# Substitutions in a minibinder against L-2-amino-thiazoline-4-carboxylic acid hydrolase

Target, the hydrolase from Desulfovibrionaceae: MKEQPVSQLTRRCIEAELYGQLYETITEKLGKEAALEIIAENLRKTAFQAGQEFAALAQEKSLAHFATVVEIWKKGDAIEVADISIDGNTLSIEVVRCMYQESYRKMGLPEELCRMLSCSRDEPFAKGYSRKIRMERLTTLADGGNHCPFIFHWD

Starting binder, 91 residues: MTREEGKDIVEFIMEMMKDLLEDIREYLRKKSKSDDGEARKERLSIIEEILESMLEQFERYFGNSDDEEELRKAIEAIEREMRKMIDPDFR

Here is the predicted structure of the unmutated complex.
Amino acid sequence: MKEQPVSQLTRRCIEAELYGQLYETITEKLGKEAALEIIAENLRKTAFQAGQEFAALAQEKSLAHFATVVEIWKKGDAIEVADISIDGNTLSIEVVRCMYQESYRKMGLPEELCRMLSCSRDEPFAKGYSRKIRMERLTTLADGGNHCPFIFHWD
Amino acid sequence: MTREEGKDIVEFIMEMMKDLLEDIREYLRKKSKSDDGEARKERLSIIEEILESMLEQFERYFGNSDDEEELRKAIEAIEREMRKMIDPDFR
Repeated sequence: MKEQPVSQLTRRCIEAELYGQLYETITEKLGKEAALEIIAENLRKTAFQAGQEFAALAQEKSLAHFATVVEIWKKGDAIEVADISIDGNTLSIEVVRCMYQESYRKMGLPEELCRMLSCSRDEPFAKGYSRKIRMERLTTLADGGNHCPFIFHWD
Repeated sequence: MTREEGKDIVEFIMEMMKDLLEDIREYLRKKSKSDDGEARKERLSIIEEILESMLEQFERYFGNSDDEEELRKAIEAIEREMRKMIDPDFR
């Protein structure tokens, strides 16, 4: 696919401004539960589609190709990756700093939205790439942890 | 901000707004107690308020761009397309 003029971090921040406004307006009209439900489903759907689009760039789907998405995520020092490795059918990615999460909080977005805007995309993205991928991530920086320990299994 | 960056931003915002408005319209339809004219009018009113809110945020984001006139025209085109989508009687 063609190179994007705007970084992933910049794009996510612009989207977060819109989701923040949407969250406020829907909460006022329909309540907080409706706002979260609508936004969460939209995030899931768009992440799944992005995973499919990323898979289409590969001649053949593989965990090795899937792992290259990290270069997109980290461009411009947007995340700090302490370790990344593939062992058999398992991809492990150790993220110790996340500018996406830091940026959402700097915008003053509600906590529940900050925790959702990027972290809820990861598993649907993997499933969109291939239904054979299963993700585990026991803690996140967004939830106050010290890291995001991604584990992707290719079943 | 460069002209190419501004064009890219307009494109992905437009797609995002379209997806969101469709999702919201579906959500409201599923939650509706009836489908009479009064209920449809109420749902349309809510969707229009949400659209106005999103357009206001978009205008705030681009308010100081060096390419203001071209971006303003793009915003106006987006608004017209979205209003046609949410109200089939819009002209």

The site is a helical surface running from target Arg11 to Thr46, plus the N-terminal loop around Pro5 and Val6. Its nonpolar residues include Ile14, Leu18, Leu22, Ile26 and Ile38, with Glu15, Gln21, Asn42 and Lys45 among their polar neighbours. The binder meets it with its first two helices.

Nothing here is measured: all structures and effects on binding are computed predictions. Each mutant is built on and compared with the parent, the best design so far, which is initially the starting binder.

## Glutamine 57 to leucine, tyrosine 61 to phenylalanine

These substitutions are predicted to leave the binder about as potent as the parent. In the second helix, Leu57 touches the same target residues as glutamine: Glu17, Leu18 and Gln21. The ring at 61 moves from target Ile14 to Glu17. Both side chains become less polar without evident net benefit, and neither is kept.

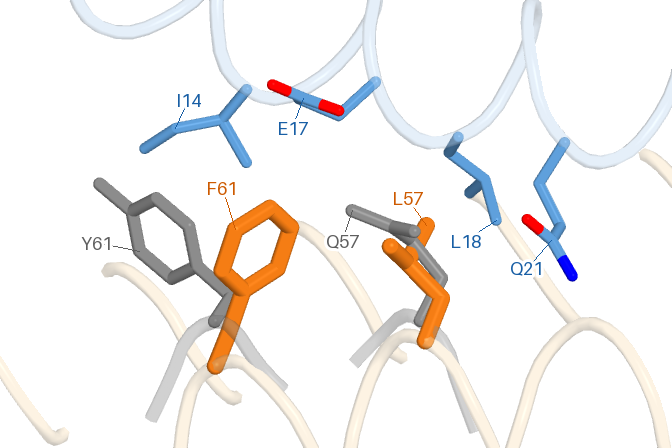
Glutamine 57 to leucine and tyrosine 61 to phenylalanine beside target Ile14, Glu17, Leu18 and Gln21, with old side chains gray, new ones orange and target residues blue. Throughout, dashed lines are the polar contacts of just the one model drawn; some don't hold up in repeat predictions, and the text doesn't count them.

## Aspartate 8 to asparagine, methionine 54 to alanine

The modelled hold on the target is far looser. Asp8 rests on target Pro5 and Val6, whereas Asn8 finds no lasting partner, and binder Glu4 and Glu5 also leave that loop. Ala54 only grazes target Leu22, which methionine covers. Either loss could be responsible.

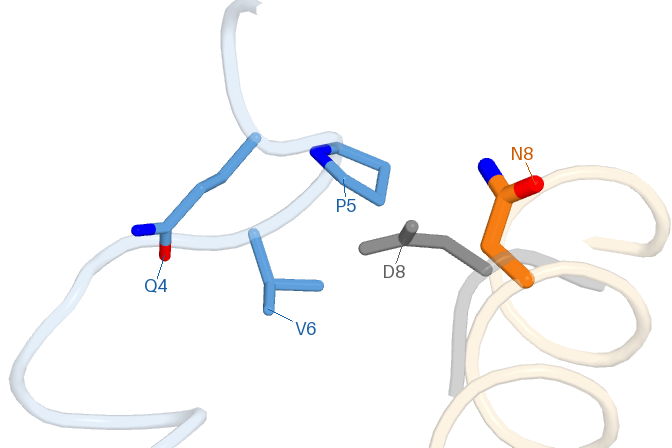
Aspartate 8 to asparagine, with target Gln4, Pro5 and Val6.

## Methionine 16 to glutamate, aspartate 23 to alanine

There is reason to expect weaker binding from this pair in the first helix. Met16 lies against target Glu15, Leu18 and Tyr19; glutamate keeps only Glu15, a like charge. Ala23 still touches target Asn42 but cannot make aspartate's hydrogen bond to it or its salt bridge to target Lys45. This mutant does not separate the two effects.

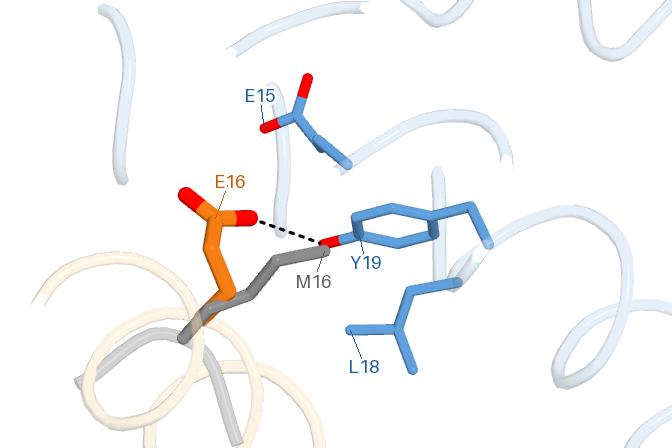
Methionine 16 to glutamate, with target Glu15, Leu18 and Tyr19.

## Methionine 16 to glutamate

Alone, this substitution falls below the parent in predicted binding. Glu16 again gives up target Leu18 and Tyr19 and sits near target Glu15. Lost nonpolar packing and repulsion between carboxylates are the likely costs.

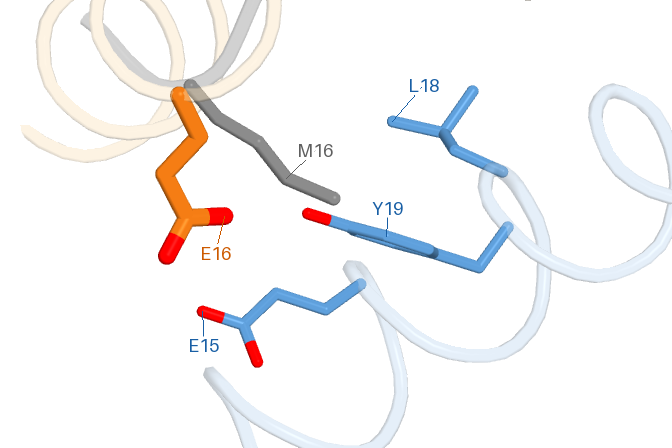
Methionine 16 to glutamate beside target Glu15, Leu18 and Tyr19.

## Phenylalanine 12 to tryptophan

Carrying Trp12, the binder is predicted to bind worse than the parent. The indole keeps phenylalanine's contacts with target Arg11, Ile14 and Glu15 and adds a hydrogen bond to Glu15. However, binder Glu4 and Glu5 lose the target's N-terminal loop, so the larger ring may be displacing the start of the helix.

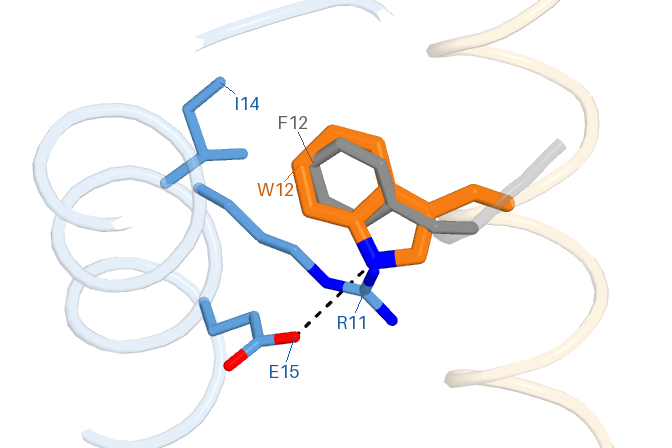
Phenylalanine 12 to tryptophan, with target Arg11, Ile14 and Glu15.

## Tyrosine 27 to leucine, serine 53 to lysine

Together these are expected to render the binder much less potent. Tyr27 spans target Ala34, Glu37 and Ile38, while the smaller leucine meets Ile38 and Glu41. Ser53 hydrogen-bonds to target Gln21 and Thr25; lysine makes neither bond and merely leans on Gln21. Both helices lose interactions, and either may account for the drop.

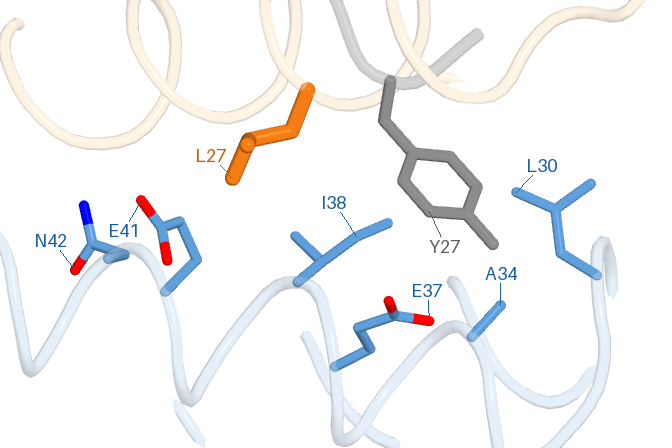
Tyrosine 27 to leucine, with target Leu30, Ala34, Glu37, Ile38, Glu41 and Asn42.

## Glutamine 57 to phenylalanine

The computed hold on the target is tighter, and this mutant becomes the parent. Phe57 has glutamine's partners, target Glu17, Leu18 and Gln21. Nearby, binder Met17 reaches target Leu18, and the backbone of binder Ser53 bonds to target Gln21. Since leucine at 57 gave no gain alongside Phe61, the broad, flat ring may matter more than hydrophobicity alone.

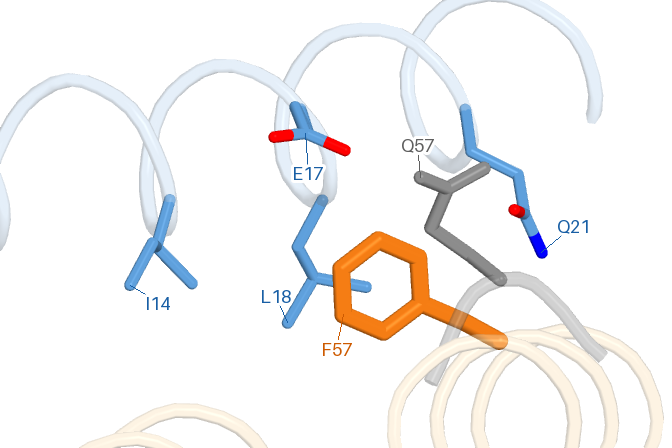
Glutamine 57 to phenylalanine, with target Ile14, Glu17, Leu18 and Gln21.

## Aspartate 8 to tryptophan, lysine 30 to arginine

The prediction for this pair is stronger binding, and both join Phe57 in the new parent. Trp8 extends aspartate's contact with target Pro5 and Val6 to Gln4, offering the loop a wide surface. Arg30 forms a salt bridge with target Glu41, where lysine had no consistent partner. Binder Asp19 also engages target Asn42 and Lys45. Neither substitution can be credited alone.

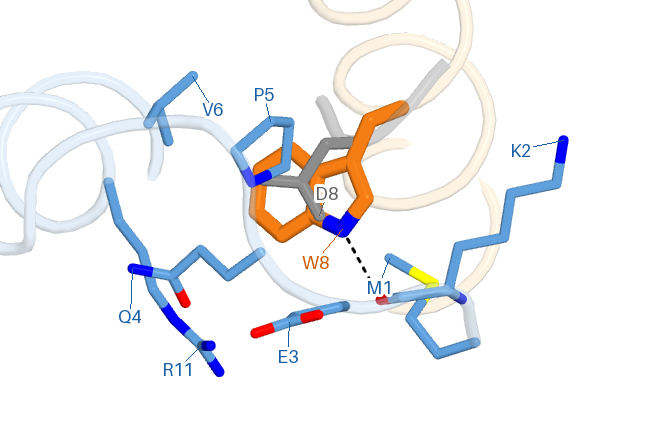
Aspartate 8 to tryptophan, with target Met1 through Val6 and Arg11.

## Isoleucine 13 to histidine, serine 53 to isoleucine

Modelling places this mutant far below the parent. Ile13 sits on target Ile14, but the more polar histidine contacts target Glu15 instead, and binder Phe12 loses Ile14 too. Ile53 touches target Leu22 and Thr25 but forfeits serine's hydrogen bonds to Gln21 and Thr25. Both mutants lacking this serine fare badly, which suggests its small hydroxyl is valuable, though each carries another substitution.

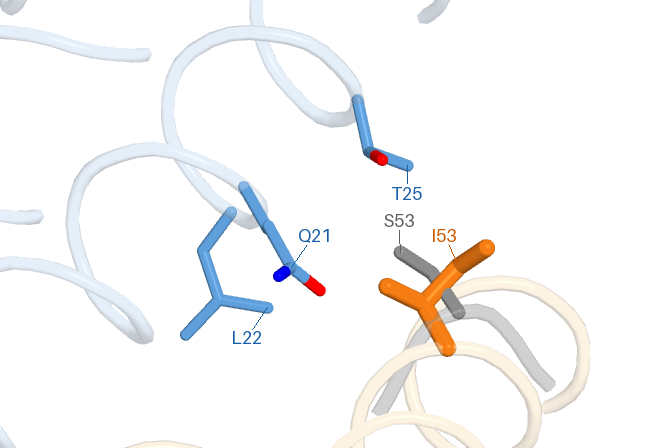
Serine 53 to isoleucine, with target Gln21, Leu22 and Thr25.

## Aspartate 23 to lysine, leucine 51 to methionine

With these substitutions, the binder is expected to bind less well than the parent. Lys23 puts a positive charge beside target Lys45, and both it and binder Asp19 lack the parent's bonds to target Asn42 and Lys45. Position 51 has no stable target contact as either residue, so the charge reversal is the likelier cause.

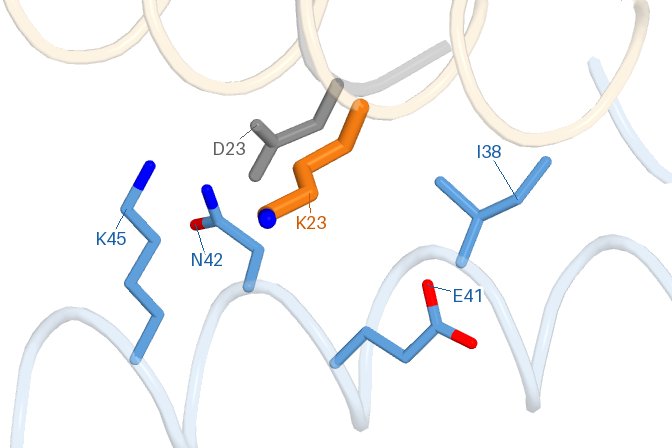
Aspartate 23 to lysine, with target Ile38, Glu41, Asn42 and Lys45.

## Leucine 20 to threonine, phenylalanine 57 to leucine

This pair may render the binder less potent than the parent, according to the prediction. Leu20 sits centrally among target Leu18, Tyr19, Leu22 and Asn42; the shorter threonine reaches only Leu22. Leu57 retains target Glu17 and Leu18 but loses Gln21. Both substitutions shrink the packed surface, and their shares are unresolved.

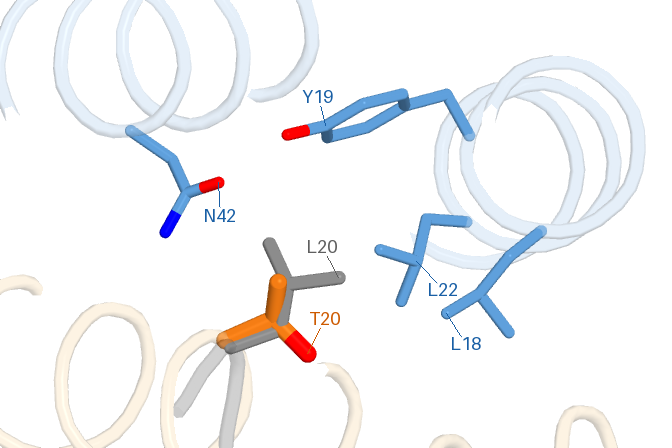
Leucine 20 to threonine, with target Leu18, Tyr19, Leu22 and Asn42.

## Methionine 16 to glutamate in the Trp8, Arg30, Phe57 parent

The predicted grip is looser here too. Glu16 loses methionine's packing on target Glu15, Leu18 and Tyr19 while its charge stays close to Glu15. Binder Leu20 also slips off target Leu18. The improvements elsewhere apparently do not make an acid tolerable here.

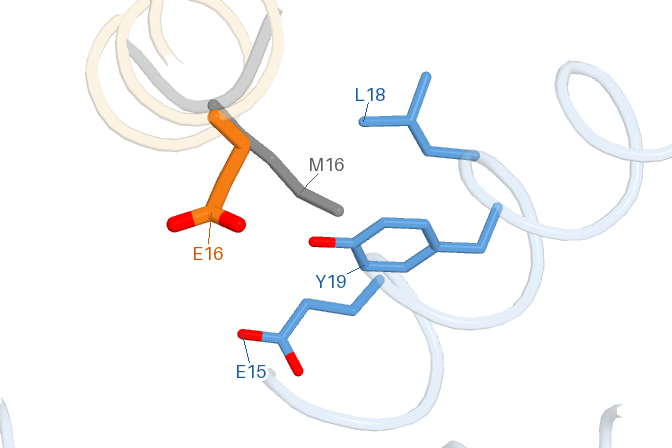
Methionine 16 to glutamate, near target Glu15, Leu18 and Tyr19.

## Isoleucine 50 to phenylalanine

There is reason to expect that this substitution weakens binding. Ile50 only brushes target Leu22, Thr25 and Ile26, and phenylalanine does settle against Leu22. Yet binder Leu28 leaves target Leu30, and binder Arg30 and Lys31 lose their salt bridges to target Glu41 and Glu37. The added bulk may push the end of the first helix out of position.

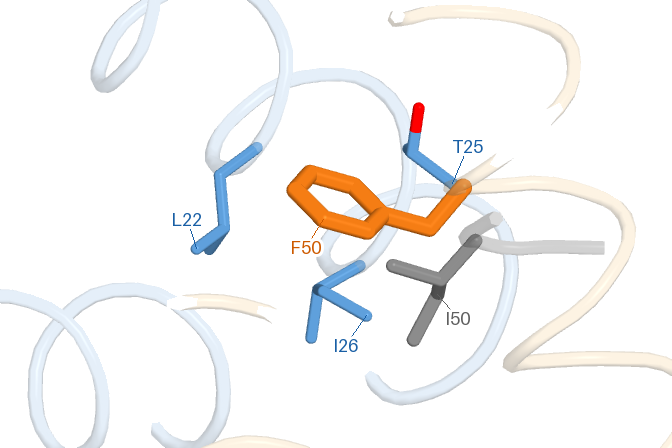
Isoleucine 50 to phenylalanine, with target Leu22, Thr25 and Ile26.

## Methionine 16 to glutamate, arginine 91 to asparagine

The computed binding of this mutant is below the parent's. Glu16 now hydrogen-bonds to target Tyr19, but remains near target Glu15 and lacks methionine's contact with target Leu18. Position 91, the binder's C-terminus, has no regular target partner before or after. Glu16, unfavorable on its own, probably explains the result.

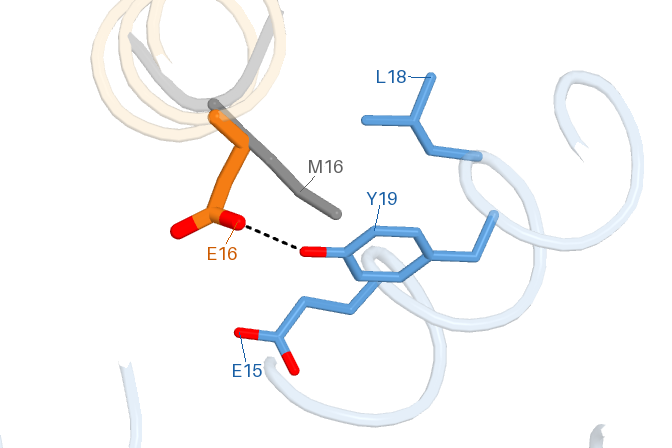
Methionine 16 to glutamate, shown with target Glu15, Leu18 and Tyr19.

## Methionine 16 to glutamate, aspartate 23 to lysine

Carrying both, the binder is modelled to bind worse than the parent. Glu16 faces target Glu15 and Lys23 faces target Lys45, so each meets its own charge. A hydrogen bond from Glu16 to target Tyr19 does not appear to offset the lost methionine packing and the lost bonds from binder Asp19 and Asp23 to target Asn42 and Lys45.

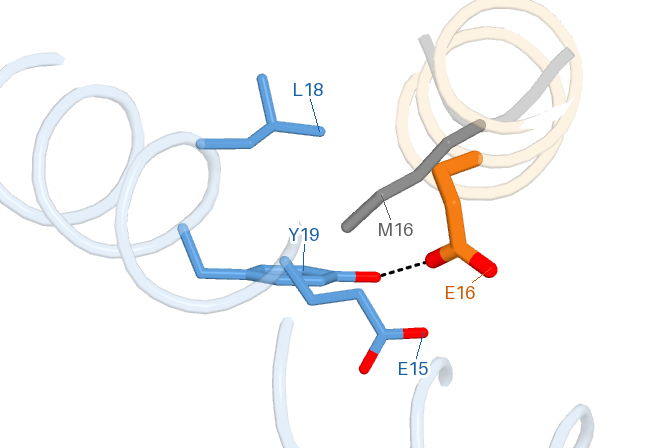
Methionine 16 to glutamate, alongside target Glu15, Leu18 and Tyr19.

## Aspartate 23 to alanine

This substitution is predicted to make the binder less potent. Ala23 just skims target Ile38, and the bonds to target Asn42 and Lys45 disappear from both position 23 and binder Asp19. Alanine introduces no repulsion, so the carboxylate itself seems to contribute.

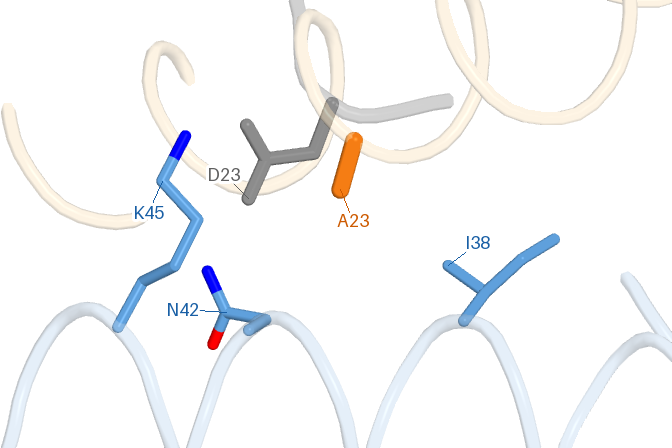
Aspartate 23 to alanine, with target Ile38, Asn42 and Lys45.

## The best design and what the target favors

The best design carries aspartate 8 to tryptophan, lysine 30 to arginine and glutamine 57 to phenylalanine. It is predicted to bind better than the starting binder, with a confidently modelled interface.

Final sequence: MTREEGKWIVEFIMEMMKDLLEDIREYLRRKSKSDDGEARKERLSIIEEILESMLEFFERYFGNSDDEEELRKAIEAIEREMRKMIDPDFR

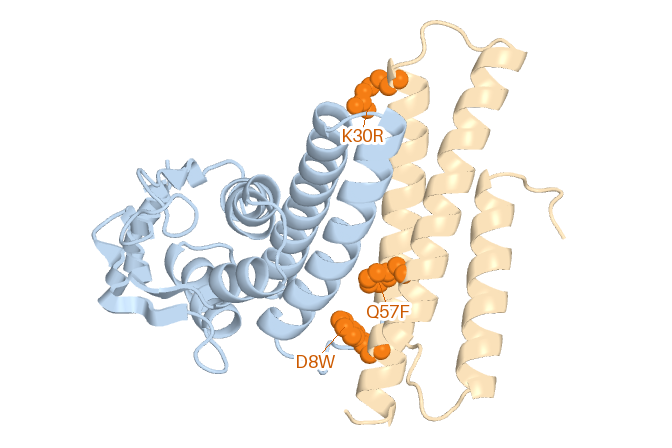
The final complex, with the target pale blue, the binder pale orange and side chains that differ from the start as orange spheres.

The predictions favor a nonpolar strip of binder Phe12, Ile13, Met16, Leu20 and Met54 over target Ile14, Leu18, Tyr19 and Leu22. Aromatic residues suit the edges: Phe57 beside target Leu18 and Gln21, Trp8 on the target's N-terminal loop, and Tyr27 over target Ile38. Of these, only Phe12, Met16 and position 57 are tested singly.

The favored polar contacts are acids at binder positions 19 and 23 for target Asn42 and Lys45, serine at 53 for target Gln21 and Thr25, and basic residues at 30 and 31 for target Glu41 and Glu37.

The predictions argue against glutamate at binder position 16, removing or reversing the charge at 23, and larger rings at 12 or 50, where a new local contact comes with losses elsewhere. On the evidence of paired substitutions only, they also disfavor shortening 20, 27 or 54, histidine at 13 and a bulky residue at 53.